# Designing a nanobody against Internalin-A

How do you grip a surface where exposed aromatic rings lie among charged side chains? The rings invite nonpolar cover, but covering a charge without giving it a partner costs energy. That is the problem at this site on Internalin-A from Moraxella equi. Every structure and binding effect here comes from a prediction model, not from an experiment.

Target sequence: MLFLNENEIQDFSALANLTQLTTLWLCHNQIQDISALANLTQLTKLDLSDNDIQDISILANLKQLTRLYFWKNQIQEISVLVNLINLEDLDLRDNPINPQDIEWLRQQLPNCYIYF

Starting nanobody: QVQLQESGGGSVQAGGSLRLSCVASGSTFNIRLTDWYRQAPGKQRELVAGIFMWGSTSYGDFVKGRFTISRDNAKNTVYLQMDSLKPEDTAVYYCAAFKGLPGGEIGVYWGHGTQVTVSS

Structure prediction before any mutation:
């Protein structure tokens, strides 16, 4: 478990080699680019709430995620999230997402509670 | 069906404190997230704080460590402790509950709101 909330972080590339992490807390930072997560494939809980994230395409690699928090970001495109079949809870509140895309995602992930 | 009752609002001087309560009744099983929102006249409703059933919390930027959300499961109550209040915190405060339903559906239930007024 790694707790780095509220730190003005923009670049967390130093964490890219911590491939055994299961929980990563990075909320209340200034993150836009999440490509450093590409190899953290053992993550089950990830909190990126209150950042400046738009592109979440790298998340397709993080198939072990069960809880994912993206409250208050700039996300519009969510189609990649269908790959996260183990999600149990997904927080997408305060993102500029079309509500029809949320309804579509609920149908693709019927075992996931999506907060919007 | 979930019913939410807010209480603890009122008038206070700047720098003061209030504690809001949100009591849930009815079919309260599987409430997964309870939020506090606020709405000032002429402004959009905004998230103040939220708490998940497993204890994870979230806070709006304007909170800046001044407010604390907590839960007492035995009383089906979620609290918002509001310290160091400022005139810009003046708003109607609402609680909302997100209840998990079969098939991954979420039921969203709102309280009626409680007024908070902070005078300078």
């Amino acid at each position: 478990m790694l707790f780095l909330n509220e730190n003005e972080i923009q670049d967390f590339s130093a964490l890219a080699n911590l491939t055994q992490l299961t929980t990563l807390w990075l909320c209340h930072n200034q993150i836009q680019d999440i490509s450093a997560l590409a190899n953290l494939t053992q993550l089950t809980k990830l909190d990126l709430s209150d950042n400046d994230i738009q592109d979440i395409s790298i998340l397709a690699n993080l198939k072990q995620l069960t809880r994912l928090y993206f409250w208050k970001n700039q996300i519009q495109e969510i189609s990649v999230l269908v790959n996260l079949i183990n999600l149990e809870d997904l927080d997408l509140r305060d993102n500029p997402i079309n509500p029809q895309d949320i309804e579509w995602l609920r149908q693709q992930l019927p075992n996931c509670y999506i907060y919007f | 069906q979930v019913q939410l009752q807010e209480s603890g609002g009122g008038s206070v001087q700047a720098g003061g404190s209030l504690r809001l309560s949100c009591v849930a009744s009815g079919s309260t099983f599987n409430i997964r997230l309870t939020d506090w929102y606020r709405q000032a006249p002429g402004k959009q409703r905004e998230l103040v704080a939220g708490i998940f059933m497993w204890g994870s919390t979230s806070y709006g930027d304007f909170v800046k460590g001044r407010f604390t959300i907590s839960r007492d499961n035995a009383k089906n109550t979620v609290y918002l402790q509001m310290d160091s209040l400022k005139p810009e915190d003046t708003a109607v405060y609402y609680c909302a509950a997100f209840k998990g339903l079969p098939g991954g559906e979420i039921g969203v239930y709102w309280g009626h709101g409680t007024q908070v007024t902070v005078s300078s």

Numbering runs sequentially along each chain, not by an antibody scheme. Substitutions are always in the binder, and each step is compared with the reference, the best design so far.

## The CDR1 and CDR2 contacts

Following Asn30Tyr, how does the binder compare with the reference?

Result: It is predicted to bind far worse. Binder Asn30 hydrogen-bonds to target Tyr113, whereas the variant cannot be placed reliably on the target. Perhaps the ring is too large for a spot that suits a small amide.

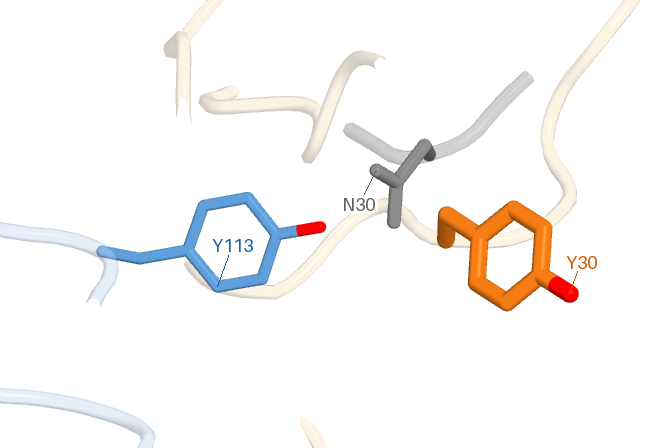
Asn30Tyr beside target Tyr113, with the old side chain gray, the new one orange and target residues blue. Here and below, any dashes link polar atoms that lie close in one sampled model; a bond that most other predictions lack is treated as absent in the text.

Does Ser58Asp weaken the interaction between binder and target?

Result: Yes, the predicted interaction weakens greatly. Binder Ser58 rests against target Trp71, and with aspartate no dependable complex emerges. A negative charge may be unwelcome beside that ring and the target's nearby acidic groups.

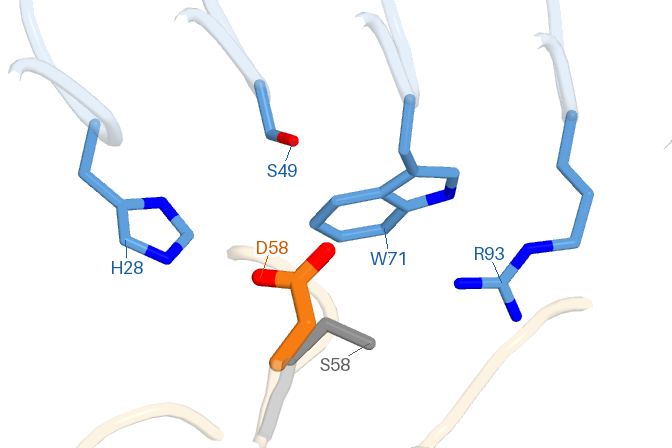
Ser58Asp, laid onto the earlier design's pose, with target His28, Ser49, Trp71 and Arg93.

How does Leu33Val/Ser56Ala/Ser58Arg compare with the reference in affinity?

Result: Its predicted affinity falls short. Binder Val33 still meets target Tyr115, while Ala56 loses serine's faint contact with target Trp25 and Tyr69. Binder Arg58 stays against target Trp71 and forms a salt bridge with target Asp91, but approaches the target's positive Arg93. Repulsion may contribute, though the three effects cannot be separated.

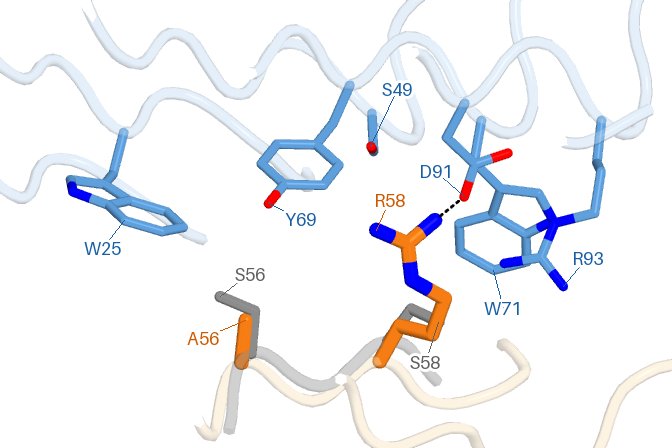
Ser58Arg and Ser56Ala with target Trp25, Tyr69, Trp71, Asp91 and Arg93.

## Around the target's tyrosines

Does Arg32Thr/Phe98Tyr/Gly104Ala weaken binding?

Result: Yes, predicted binding drops sharply, and the binder's placement becomes uncertain. In the reference, binder Arg32 pairs with target Asp89, lies against target Tyr113 and Tyr115, and hydrogen-bonds to the latter. Binder Phe98 also meets target Tyr115, and binder Gly104 shares a backbone hydrogen bond with target Pro110. Threonine lacks arginine's reach and charge, making it a plausible but unproven cause.

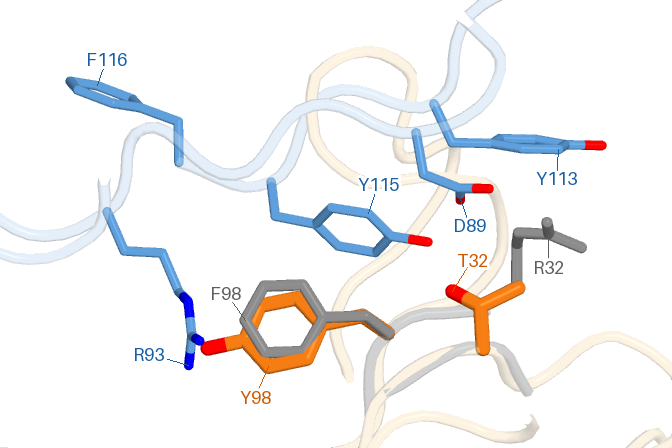
Arg32Thr and Phe98Tyr, laid onto the earlier design's pose, with target Asp89, Arg93, Tyr113 and Tyr115.

Is it true that Phe98Tyr alone would leave binding unaffected?

Result: Yes, predicted binding is essentially unaffected. Either ring at this CDR3 position lies against target Tyr115, which points suspicion at the other two substitutions in the previous step. The starting design remains the reference.

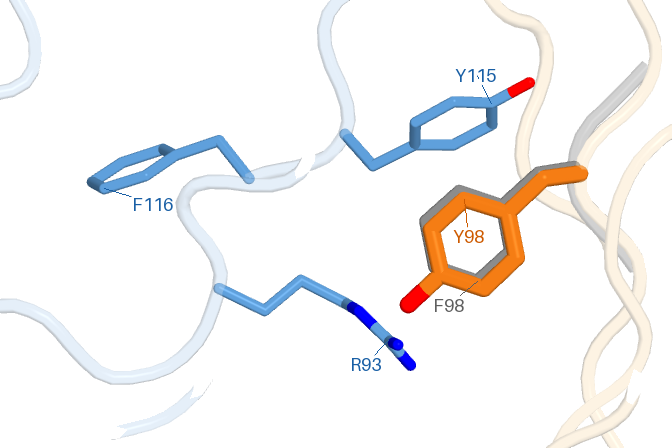
Phe98Tyr with target Arg93, Tyr115 and Phe116.

Following Ser56Val, how does the binder compare with the reference?

Result: It is predicted to bind better. Serine at this CDR2 position only grazes target Trp25 and Tyr69, whereas valine settles against Tyr69. Its branched, nonpolar side chain probably covers the ring more effectively. Val56 is carried forward.

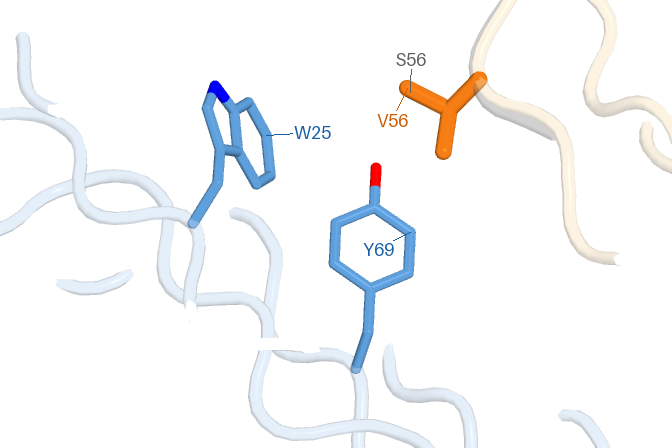
Ser56Val with target Trp25 and Tyr69.

Does Gly100Ile weaken the interaction?

Result: Yes, the modelled interaction is much weaker. Binder Gly100 in CDR3 hardly meets target Tyr113, yet isoleucine leaves no trustworthy arrangement of the complex. So faint a contact does not explain the loss; the loop may need glycine's small size or backbone freedom.

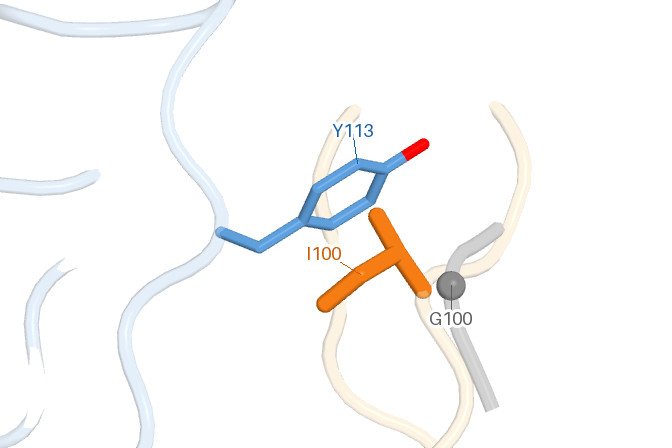
Gly100Ile, laid onto the earlier design's pose, with target Tyr113.

## Where rings and charges meet

How does Ser58Thr/Phe98Tyr/Glu105Arg compare with the reference in affinity?

Result: It outperforms the reference in predicted affinity. Binder Glu105 sits near another negative charge, Glu103 on a target helix, and arginine turns that encounter into a salt bridge, despite approaching target Arg106. Binder Thr58 keeps the contact with target Trp71. Binder Tyr98 meets target Arg93 as well as Tyr115, while binder Leu33 loses a contact with that arginine. Charge reversal is an attractive explanation, but it is not tested alone. All three substitutions join the reference.

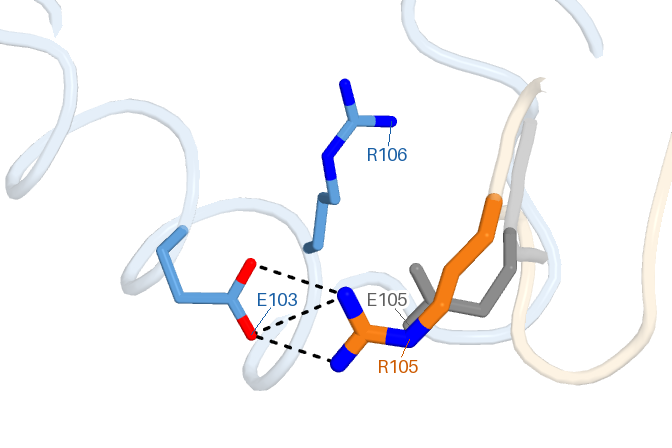
Glu105Arg with target Glu103 and Arg106.

Does Leu33Tyr weaken binding?

Result: Yes, predicted binding is far weaker. Binder Leu33 in CDR1 leans on target Tyr115, and the variant finds no convincing way to dock. Several binder side chains already surround that ring, so another tyrosine may overcrowd it.

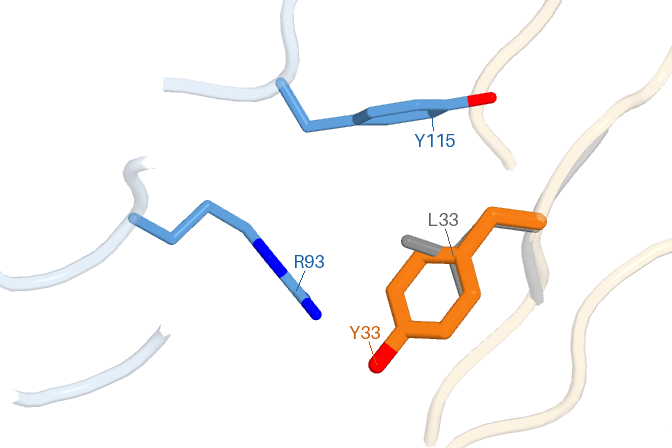
Leu33Tyr, laid onto the earlier design's pose, with target Arg93 and Tyr115.

Is it true that Phe52Tyr/Tyr98Phe/Arg105Glu would leave binding unaffected?

Result: No, binding is expected to drop steeply. Binder Tyr52 keeps its contacts with target Tyr69 and Tyr115 and adds a hydrogen bond to target Asp91, while binder Phe98 retains tyrosine's partners. However, binder Glu105 forfeits the salt bridge to target Glu103. CDR3 also seems to shift: its Gly104 loses the backbone bond to target Pro110, and its Pro102 now meets target residues 111 to 113. Whichever substitution is responsible, an added hydrogen bond does not guarantee a gain.

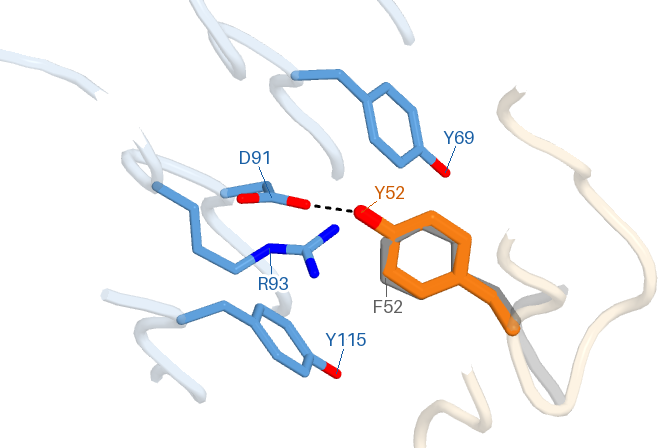
Phe52Tyr with target Tyr69, Asp91, Arg93 and Tyr115.

Following Tyr59Phe, how does the binder compare with the reference?

Result: It is predicted to bind comparably. This CDR2 residue hydrogen-bonds to target His28 through its backbone, which presumably explains why the hydroxyl matters little. The reference keeps Tyr59.

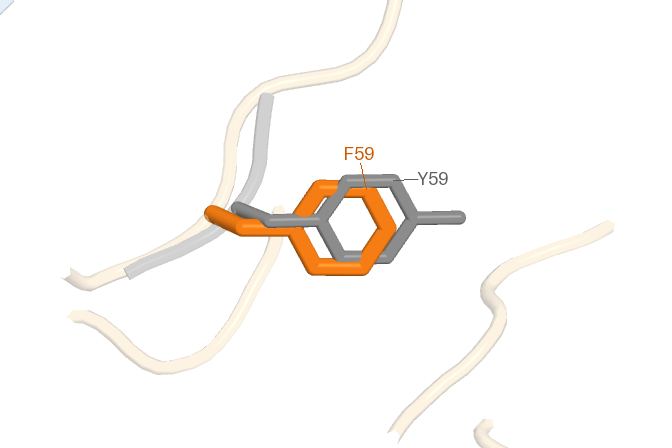
Tyr59Phe, with no target residue close enough to be drawn.

Does Tyr98Lys weaken the interaction?

Result: Yes, it weakens the predicted interaction. The binder's ring lies against target Arg93 and Tyr115; lysine gives up that packing and brings a positive charge near the arginine. Both effects probably hurt. Binder Leu33 regains contact with target Arg93, and binder Arg105 is no longer close to target Arg106, but these changes evidently do not compensate.

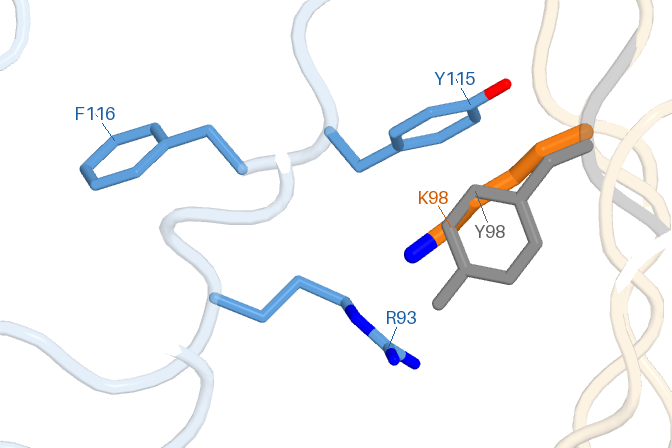
Tyr98Lys with target Arg93, Tyr115 and Phe116.

## Across the target's strands

How does Asp35Glu/Val56Pro/Tyr59Gln compare with the reference in affinity?

Result: It falls short in predicted affinity. Binder Glu35 preserves the salt bridge to target Arg93, and Gln59 the backbone bond to target His28. Binder Val56 by now covers both target Trp25 and Tyr69, but proline reaches only Trp25.

Elsewhere, binder Arg32 and Phe52 lose hold of target Tyr115, and Arg32 nears target Arg67, a like charge. New hydrogen bonds link binder Tyr98 to target Arg93 and binder Gly104 to target Ile114. The lost aromatic contacts may outweigh these, though no single substitution can be blamed.

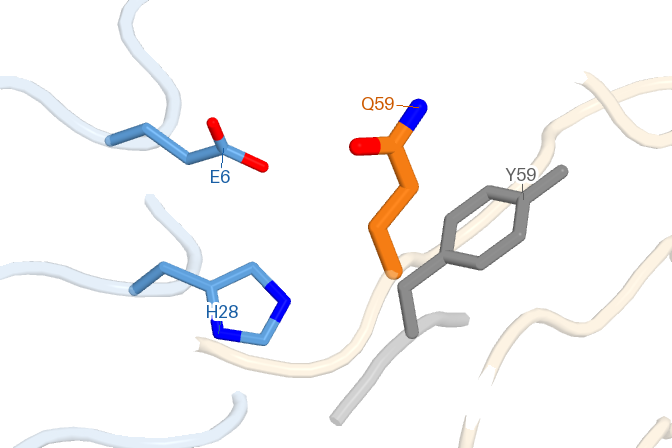
Tyr59Gln with target Glu6 and His28.

Does Leu33Ile/Gly103Gln/Ile106Arg weaken binding?

Result: Yes, predicted binding falls greatly, leaving no reliable complex to inspect. In the reference, binder Leu33 meets target Tyr115, binder Gly103 brushes target Pro110, and binder Ile106 covers target Tyr113 and Tyr115. A long, charged arginine could disrupt that cover, although either companion substitution may contribute.

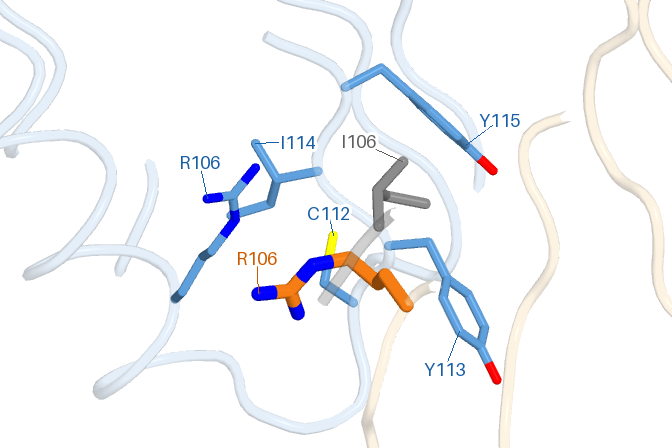
Ile106Arg with target Arg106, Cys112, Tyr113, Ile114 and Tyr115.

Is it true that Thr58His would leave binding unaffected?

Result: No, binding is predicted to rise. Threonine rests on target Trp71 alone. Histidine keeps that contact, adds packing against target Asp47 and Tyr69, and hydrogen-bonds to target Asp47 and Ser49. Its polar ring seems to suit both aromatic and polar neighbours, even though binder Trp54 stops packing against target Tyr69. His58 enters the reference.

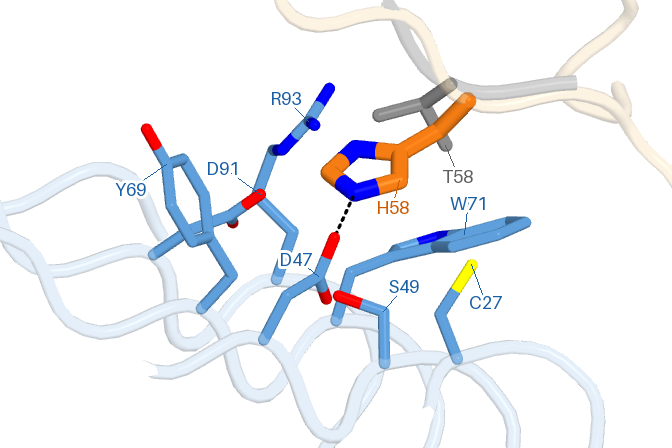
Thr58His with target Asp47, Ser49, Tyr69 and Trp71.

Following Val56Ser, how does the binder compare with the reference?

Result: It is predicted to bind far worse. Serine only skims target Trp25 and Tyr69, which valine covers. Binder His58 also loses its contacts with target Asp47 and Ser49 and hydrogen-bonds to target Arg93 instead, while binder Trp54 again lies against target Tyr69. Valine may therefore both cover the rings and help position the histidine.

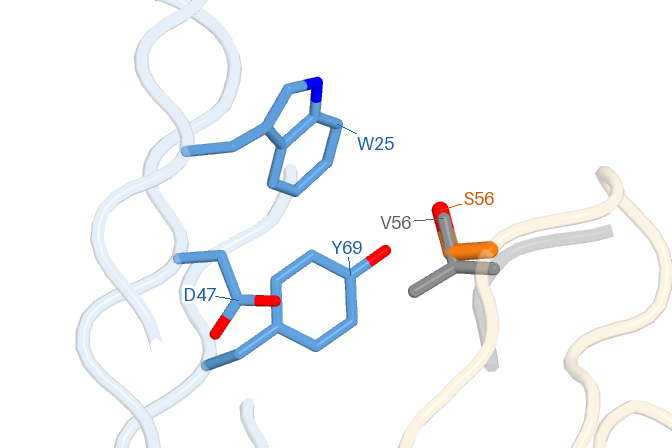
Val56Ser with target Trp25, Asp47 and Tyr69.

## The whole interface

The best design carries Ser56Val/Ser58His/Phe98Tyr/Glu105Arg. It is predicted to bind far better than the starting nanobody, and its interface is modelled with confidence.

Final sequence: QVQLQESGGGSVQAGGSLRLSCVASGSTFNIRLTDWYRQAPGKQRELVAGIFMWGVTHYGDFVKGRFTISRDNAKNTVYLQMDSLKPEDTAVYYCAAYKGLPGGRIGVYWGHGTQVTVSS

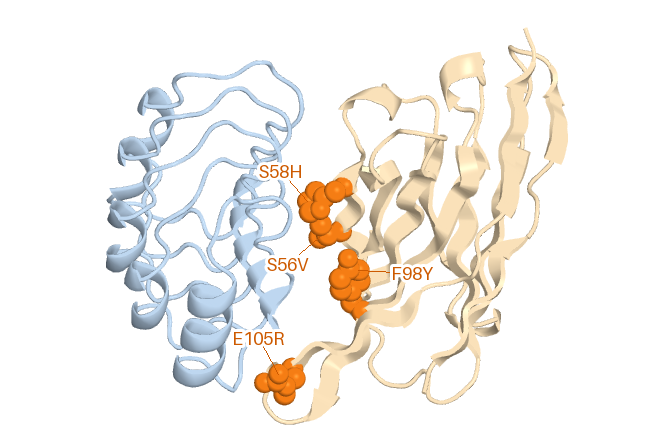
The final complex, with the target pale blue, the binder pale orange and side chains that differ from the start as orange spheres.

What does this target want from a binder? The predictions most clearly favor a compact nonpolar valine at binder position 56, over target Trp25 and Tyr69, with histidine at 58 reaching target Asp47, Ser49 and Trp71. They favor an aromatic ring at binder position 98 and, on less direct evidence, a positive charge at 105 facing target Glu103.

They also favor keeping the binder's Asn30, Arg32, Leu33 and Ile106 around target Tyr113 and Tyr115. The binder's aromatic Phe52 and Trp54, and its salt bridges from Arg32, Asp35 and Asp61, remain in the modelled interface, though none is tested alone. The changes to avoid in the binder, by these predictions, are bulky replacements at 30, 33 and 100, serine at 56, aspartate at 58 and lysine at 98.